A nanobody against a strand surface of CheW

The surface of CheW covered by this nanobody was built mainly from β-strands, with a helix and short stretches of loop alongside, and it mixed aliphatic side chains with charged ones. All structures and binding effects described here were computed rather than measured.

Target sequence: MAGAAAFLVVDVAGTGCAVPREAVREILPLPRLWRPPGVPAALAGFFNLGGGAVPVLDLAALFGLSPGADAGRPMIYRHLLLVGEEAPLALLVDRVTDLVTVAQDCVTPVAAGTALNGCVAAEIRLGERLLHGLDVARILLTEERERLDAQTRAAQDRLAEWAA

Starting nanobody, numbered sequentially rather than by an antibody scheme: QVQLVESGGGLVQAGDSLRLACAASGIPLHLYTMGWFRQAPGKEREYIARIRWFSGRTYYADSVKGRYTISRDNAKNTAYLQMNSLKPEDTANYYCAAIDISSTSDEPGAWDYWGQGTQVTVSS

In silico complex, binder last:
Amino acid sequence: MAGAAAFLVVDVAGTGCAVPREAVREILPLPRLWRPPGVPAALAGFFNLGGGAVPVLDLAALFGLSPGADAGRPMIYRHLLLVGEEAPLALLVDRVTDLVTVAQDCVTPVAAGTALNGCVAAEIRLGERLLHGLDVARILLTEERERLDAQTRAAQDRLAEWAA
Amino acid sequence: QVQLVESGGGLVQAGDSLRLACAASGIPLHLYTMGWFRQAPGKEREYIARIRWFSGRTYYADSVKGRYTISRDNAKNTAYLQMNSLKPEDTANYYCAAIDISSTSDEPGAWDYWGQGTQVTVSS
Repeated sequence: MAGAAAFLVVDVAGTGCAVPREAVREILPLPRLWRPPGVPAALAGFFNLGGGAVPVLDLAALFGLSPGADAGRPMIYRHLLLVGEEAPLALLVDRVTDLVTVAQDCVTPVAAGTALNGCVAAEIRLGERLLHGLDVARILLTEERERLDAQTRAAQDRLAEWAA
Repeated sequence: QVQLVESGGGLVQAGDSLRLACAASGIPLHLYTMGWFRQAPGKEREYIARIRWFSGRTYYADSVKGRYTISRDNAKNTAYLQMNSLKPEDTANYYCAAIDISSTSDEPGAWDYWGQGTQVTVSS
């Protein structure tokens, strides 16, 4: 069956989410980030991946979620989900808990709405749990993407300065 | 409980090919890199190759690049090492290992889990 049936199960500030496996190119550990002044609150910073600056988007901040009881959790549990086909973007989650394949009747599409900044495409039933099935493309709106691309170009120029 | 079990070793002639397998259980492989090491008599354990399980991205030591191929089968939770154009110098115990994706080390001491090894002997 197509990759829409496989999901990474993640935790975002205590909220259970599912990200389509096919949207994620790699799972990376959270490295040390640098964060230039004047960037949006949801931009956690940038890191170097093979010579290219990659922006890191804090999903909890993007969704307006407060850190829960896990606020002091060690950094070793936080991971990045590398997404995007041409311009890489990393999504910061609090924990990647599982990779699952679910039956088609466990995926209920939802209409575009306001939940989690409009980024929910489906409800995913996993046993007794309900997860927010995220649409990675919706995570970046056109306006936000253009602003992020400009900030990424500035960060890349900074990396080139160090390499020279 | 994590188990890594190697198989496929044996006696072969120089120039032959051999495929090793490592069956993994009890490990959340999508958060791990699987690798192969070898240890010839009287020598230290040598890094050979690794594969990031989630993406399938592979890396090789210079000593085996072009002759060895690492791969994995998600359905069987099994990593493979295809060894071609074998030489007597490839004679060693071959070990499967796993390391958390947060590490990029090729030092044996950094790796979290190990198999028991499988012997490969290449005669001239």

In the starting model, His30 of CDR1 lay against target Asp98 and Leu99, and its neighbour Leu31 against target Ile27. From CDR2, Arg52 and Ser55 met target Glu26, while Phe54 rested among target Leu8, Arg21 and Val24 to Ile27. Ile101 and Ser102 of CDR3 touched target Ile27 and Pro29, respectively. Each variant was made from, and compared with, the best design so far, called the reference.

The first variant combined L31W, F54M and S55T and was expected to hurt binding severely. It enlarged the leucine on target Ile27, removed the ring beside target Leu8 and branched the serine that hydrogen-bonded to target Glu26. No reliable complex emerged to show which swap mattered, and the starting design remained the reference.

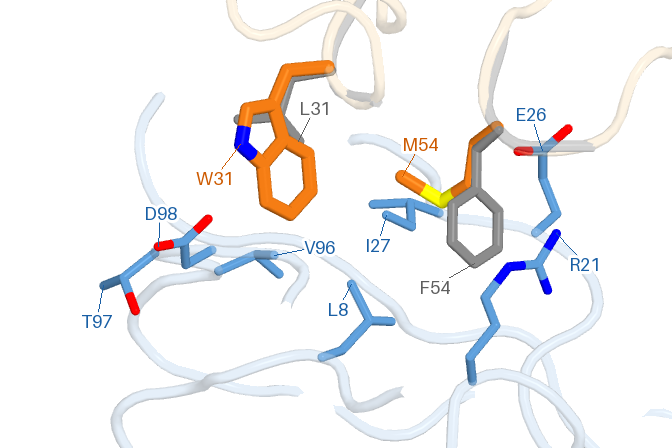
F54M and L31W laid onto the earlier pose, with old side chains gray, new ones orange and target residues, including Leu8, Arg21 and Ile27, blue. The close-ups each come from a single predicted structure, whose polar contacts are dashed; the description keeps to bonds found in a majority of the models.

H30M with R52K was expected to help, and both swaps were carried forward. Methionine kept the histidine's contact with target Asp98 and exchanged Leu99 for Ile27, Val96 and Thr97, while binder Leu31 also reached target Val96. Lysine only grazed target Glu26, giving up the arginine's salt bridge and its hydrogen bond to the Ile27 backbone. The added nonpolar packing may have outweighed those polar losses.

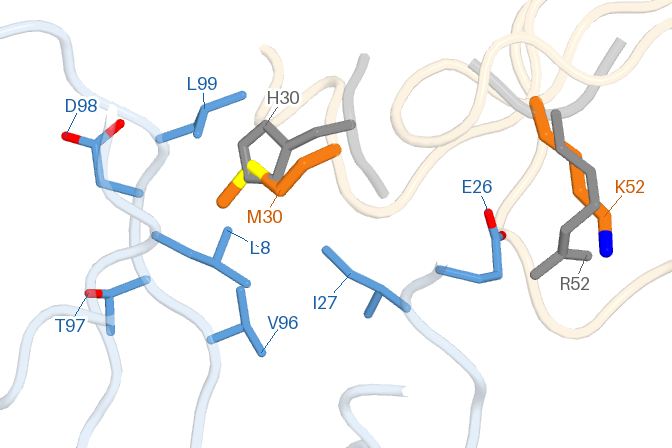
H30M and R52K with target Glu26, Ile27 and Val96 to Leu99.

Pairing F54L with I101T was expected to hurt greatly. In the reference, binder Phe54 reached from target Leu8 to Leu99, and binder Ile101 lay along target Ile27, Leu28 and Pro29. The variant could not be placed with confidence, so the loss of hydrophobic surface in both loops was only a plausible cause.

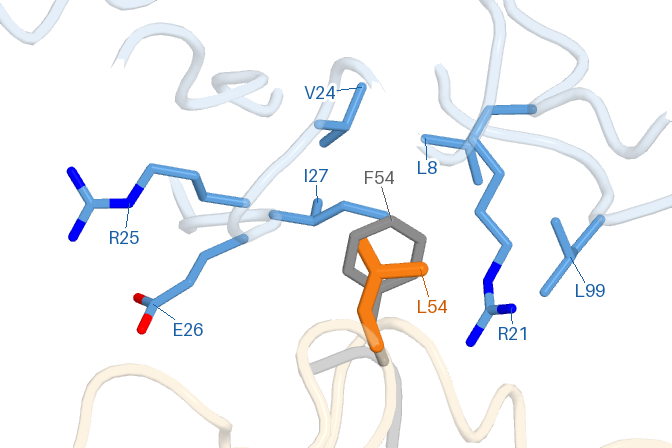
F54L among target Leu8, Arg21, Val24 and Ile27.

F54M, S55F and S102Y together were expected to hurt badly. A flexible chain replaced the CDR2 ring, and bulky aromatics replaced the serines at target Glu26 and Pro29. Phenylalanine could not supply the side-chain hydrogen bond of binder Ser55, but the new contacts were too uncertain to read.

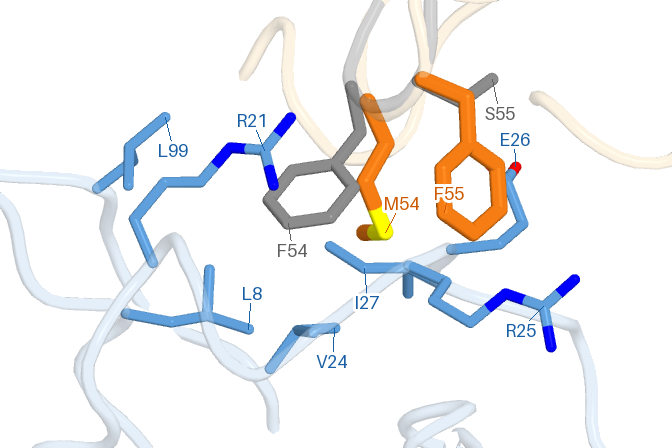
F54M and S55F laid onto the earlier pose, near target Arg21, Glu26 and Ile27.

The variant carrying L31A and F54L was expected to hurt binding substantially. Binder Leu31 had touched target Ile27, His79 and Val96, which alanine would probably be too short to span, and position 54 shrank at the same time. No dependable binding mode was found.

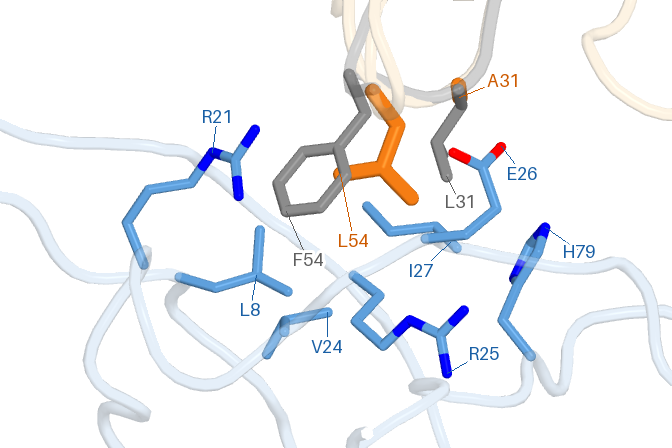
F54L and L31A laid onto the earlier pose, with target Leu8, Ile27 and His79.

Combining L31M, S55D and S102R was expected to hurt severely. The complex became uncertain even with binder Phe54 intact. Aspartate in place of the serine bonded to target Glu26 may have repelled that carboxylate, while arginine brought bulk and charge where serine had rested on target Pro29.

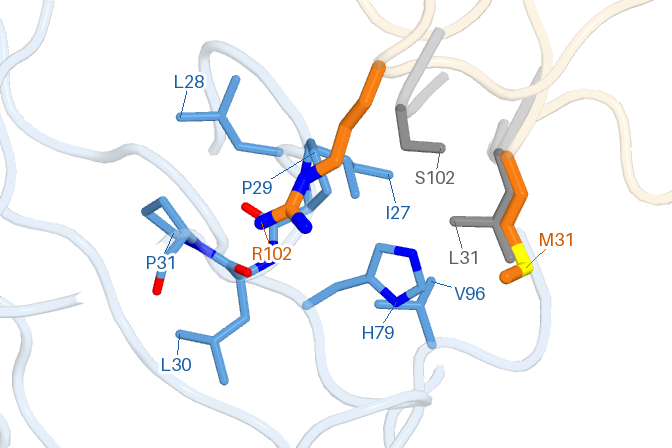
L31M and S102R laid onto the earlier pose, with target Ile27, Pro29 and His79.

I101V and S102R, adjacent swaps in CDR3, were expected to hurt greatly. Valine shortened the side chain lying along target Ile27 to Pro29, and arginine again replaced the serine on that proline. Lost packing or crowding could have been responsible, but no trustworthy complex distinguished them.

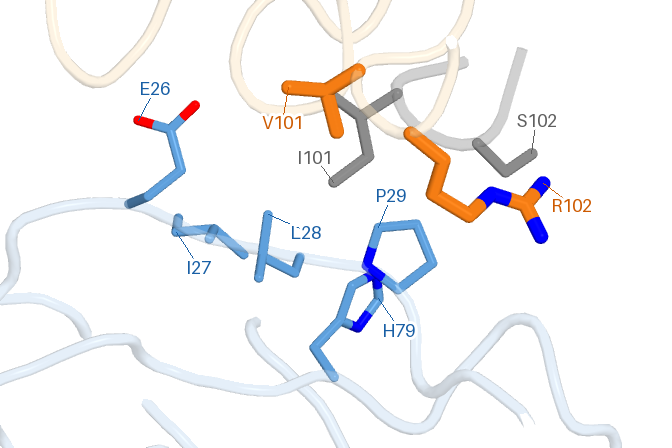
I101V and S102R beside target Ile27, Leu28 and Pro29.

As a set, L31V, F54L and I101V were expected to hurt badly. All three original residues had touched target Ile27, and their smaller replacements left the nanobody without a settled position. Hydrophobic character alone was apparently insufficient, suggesting that reach and shape also counted.

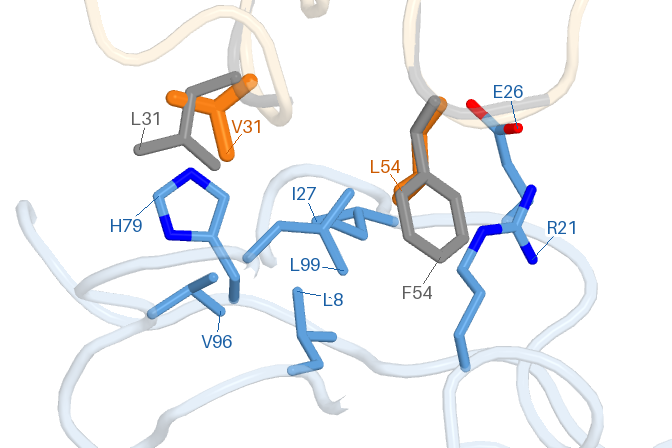
F54L and L31V laid onto the earlier pose, around target Ile27, His79 and Val96.

M30L, S103V and A110P were expected to help, and this variant became the reference. Leucine returned position 30 to target Asp98 and Leu99, leaving the methionine's contacts with Ile27, Val96 and Thr97, and binder Leu31 lost target Val96. Neither CDR3 position touched the target steadily before or after, so the contacts did not explain the gain. Valine and proline may have restrained the loop.

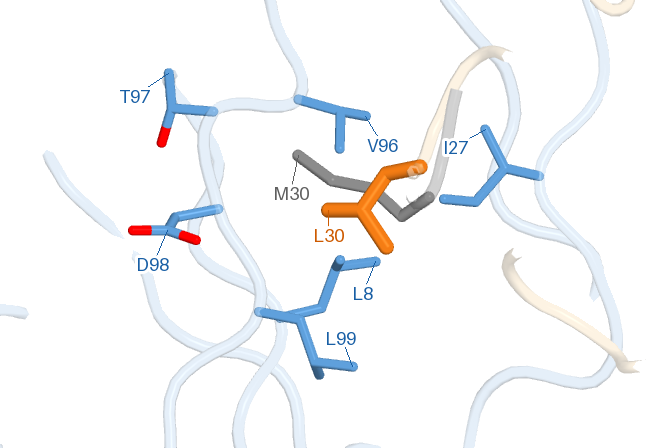
M30L beside target Ile27 and Val96 to Leu99.

L30F, K52R and F54R were expected to hurt severely. Binder Leu30 had lain on target Asp98 and Leu99, Lys52 had by now formed a salt bridge with target Glu26, and Phe54 had sat by target Leu8. The variant was modelled on a different surface. Its Phe30 met target Leu140, Glu144 and Leu148, its Arg52 bonded to the backbone of target Leu62, and its Arg54 paired with target Glu144. A charge at position 54 may have suited the original, partly hydrophobic site poorly.

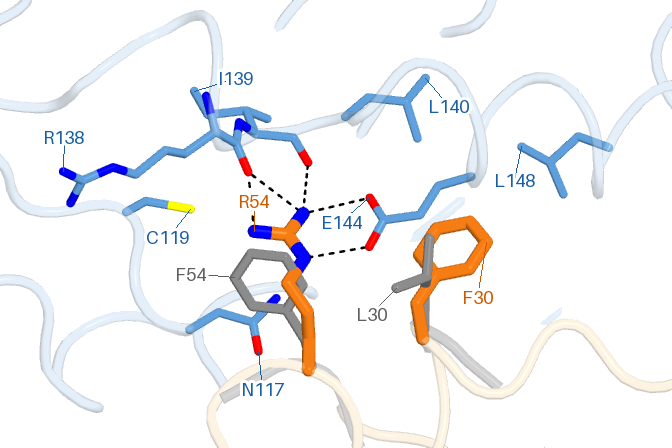
F54R and L30F, with the old binder laid onto the new pose near target Arg138, Leu140, Glu144 and Leu148.

Swapping T58A in CDR2 and D100E in CDR3 was expected to help, and both changes were kept. Neither position made steady target contact in either form. Elsewhere, binder Val103 settled onto target Pro29, Pro31 and Phe47, while binder Lys52 lost its salt bridge and binder Ser102 eased off target Pro29. The benefit was probably indirect, perhaps a shift of CDR3 that brought valine onto this nonpolar patch.

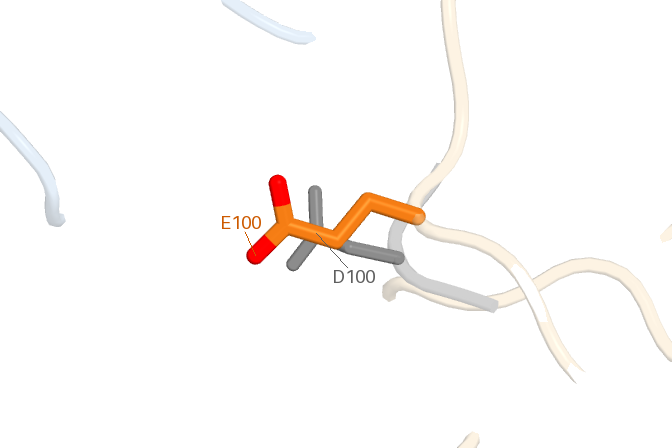
D100E, with no target residue close enough to be drawn.

A variant with L30Y, F54E and S102L was expected to hurt greatly. It enlarged the residue on target Asp98 and Leu99, as well as the serine that now only brushed target Leu28 and Pro29. Burying glutamate in the ring's place beside target Leu8 and Ile27 would probably be costly, although no reliable complex showed this.

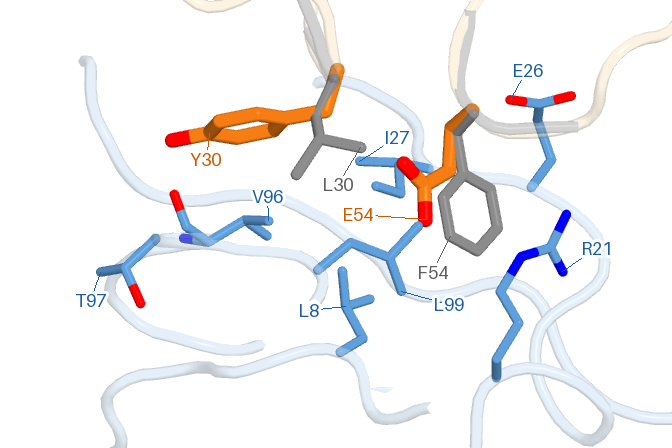
F54E and L30Y laid onto the earlier pose, with target Leu8, Glu26, Ile27 and Leu99.

Together, F54L and V103Q were expected to hurt substantially. Leucine kept the phenylalanine's partners and its backbone hydrogen bond to target Arg21, and binder Leu30 and Ser55 gained packing on target Leu8 and Glu26, respectively. Glutamine held target Pro31 but lost Pro29 and Phe47. This suggested a polar mismatch at position 103, although leucine may also have filled its site less well.

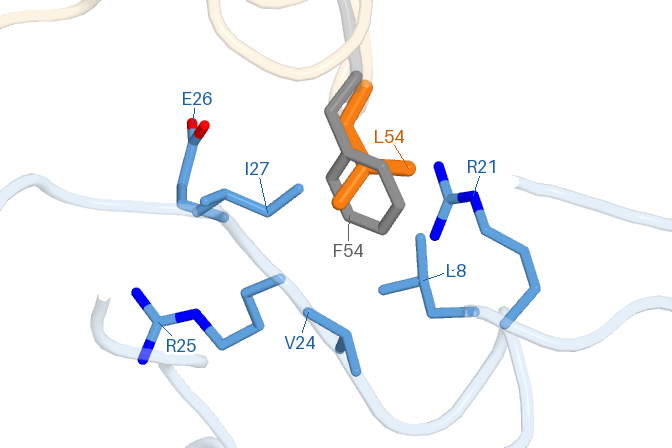
F54L against target Leu8, Arg21 and Val24 to Ile27.

K52N, I101V and V103T were expected to hurt binding badly. Asparagine scarcely reached target Glu26, valine kept Pro29 but lost Ile27 and Leu28, and threonine met Leu28 and Phe47 while leaving both prolines. Binder Phe54 slipped from target Leu8 and gained Arg25, and binder Ser55 lost its hydrogen bond. A new salt bridge from binder Arg57 to target Glu26 apparently could not offset the loosening.

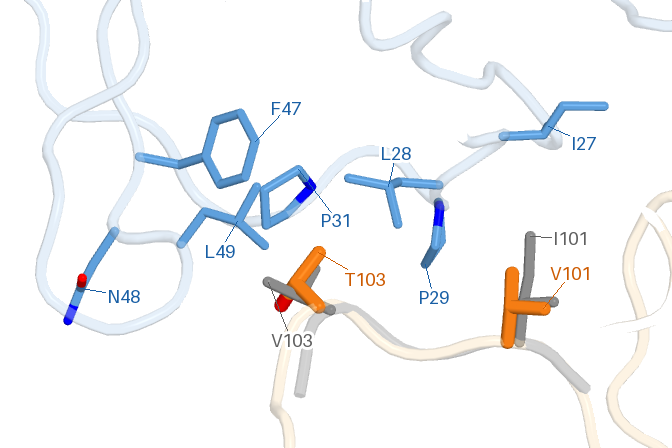
V103T and I101V with target Ile27 to Pro29, Pro31 and Phe47.

The pair L30Q and V103K was expected to hurt severely. Glutamine kept target Asp98 and traded Leu99 for Ile27, whereas lysine made no lasting contact in place of the valine's hold on target Pro29, Pro31 and Phe47. Uncovering that patch seemed the likelier cause, and extra packing by binder Leu31 and Phe54 did not rescue the variant.

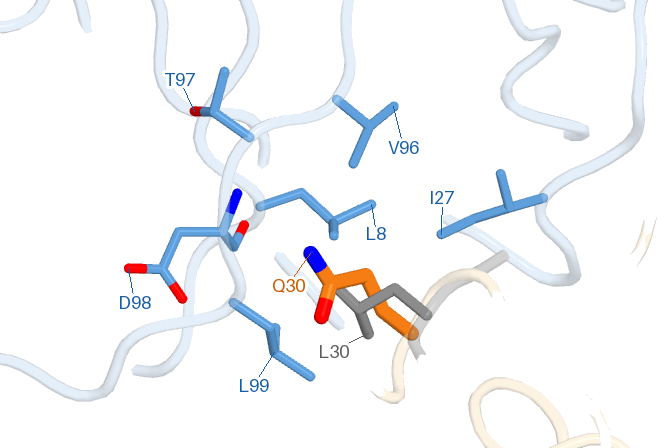
L30Q near target Ile27, Asp98 and Leu99.

Within CDR2, K52P, F54L and S55T were expected to hurt greatly. Each original residue had touched target Glu26, and no convincing placement was found for the replacements. Proline may have distorted the loop backbone, compounding the loss of the ring.

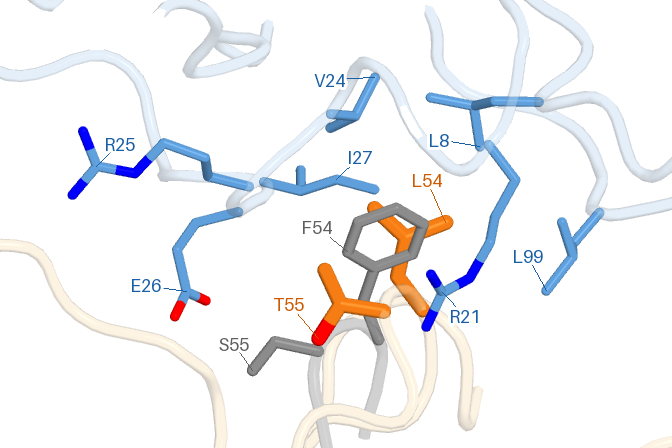
F54L and S55T beside target Arg21, Glu26 and Ile27.

L30R combined with F54I was expected to hurt substantially. Arginine might in principle have paired with target Asp98, where leucine had rested, but the complex was too uncertain to support that. The β-branched isoleucine was probably a poor substitute for a flat ring among target Leu8, Val24 and Ile27.

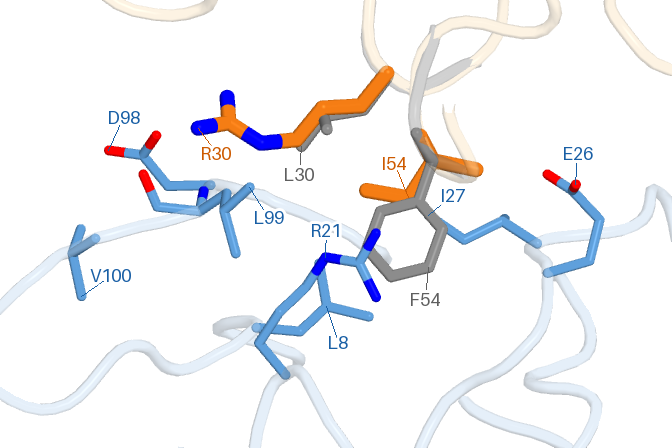
F54I and L30R laid onto the earlier pose, with target Leu8, Ile27, Asp98 and Leu99.

Introducing F54W and I101L was expected to hurt badly. Tryptophan kept the phenylalanine's packing partners and added target Leu99, but a hydrogen bond to the backbone of target Val24 replaced the one to Arg21. Leucine held target Ile27 while losing Leu28 and Pro29, and binder Leu31 regained target Val96. Either the altered seating of the ring or the thinner CDR3 packing could have been to blame.

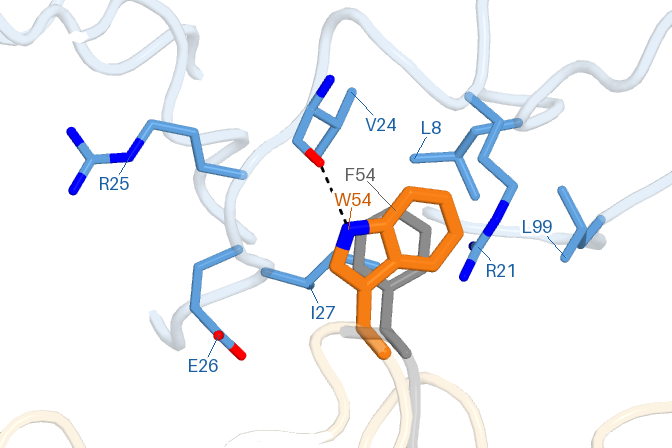
F54W among target Leu8, Arg21, Val24 and Leu99.

The best design overall was the reference established by T58A and D100E. It differed from the start by H30L, R52K, T58A, D100E, S103V and A110P, had a confidently modelled interface and was predicted to bind far better.

Final nanobody sequence: QVQLVESGGGLVQAGDSLRLACAASGIPLLLYTMGWFRQAPGKEREYIARIKWFSGRAYYADSVKGRYTISRDNAKNTAYLQMNSLKPEDTANYYCAAIEISVTSDEPGPWDYWGQGTQVTVSS

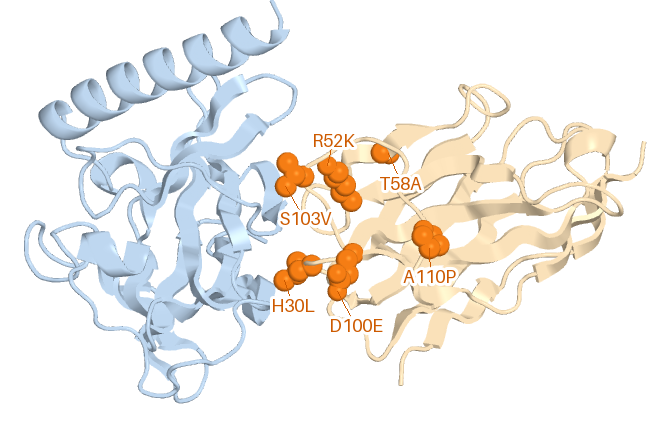
The whole final complex, with CheW pale blue, the nanobody pale orange and side chains that differ from the start as orange spheres.

The predictions favored closely fitted hydrophobic side chains in CDR2 and CDR3: phenylalanine at binder position 54 against target Leu8, Arg21, Val24, Glu26 and Ile27, isoleucine at 101 along target Ile27 to Pro29, and valine at 103 on target Pro29, Pro31 and Phe47. Every variant that replaced one of these fared far worse, although no swap was tested alone. Around them, the favored binder had leucine at 30 on target Asp98 and Leu99, leucine at 31 on target His79, and Lys52 and a small hydrogen-bonding Ser55 at target Glu26, where a salt bridge appeared dispensable. Swaps away from the contact surface also seemed able to improve the fit. The predictions argued against charged or polar replacements at the three hydrophobic anchors, against even modest changes in their size or branching, and, less directly, against bulky residues at binder positions 55 and 102.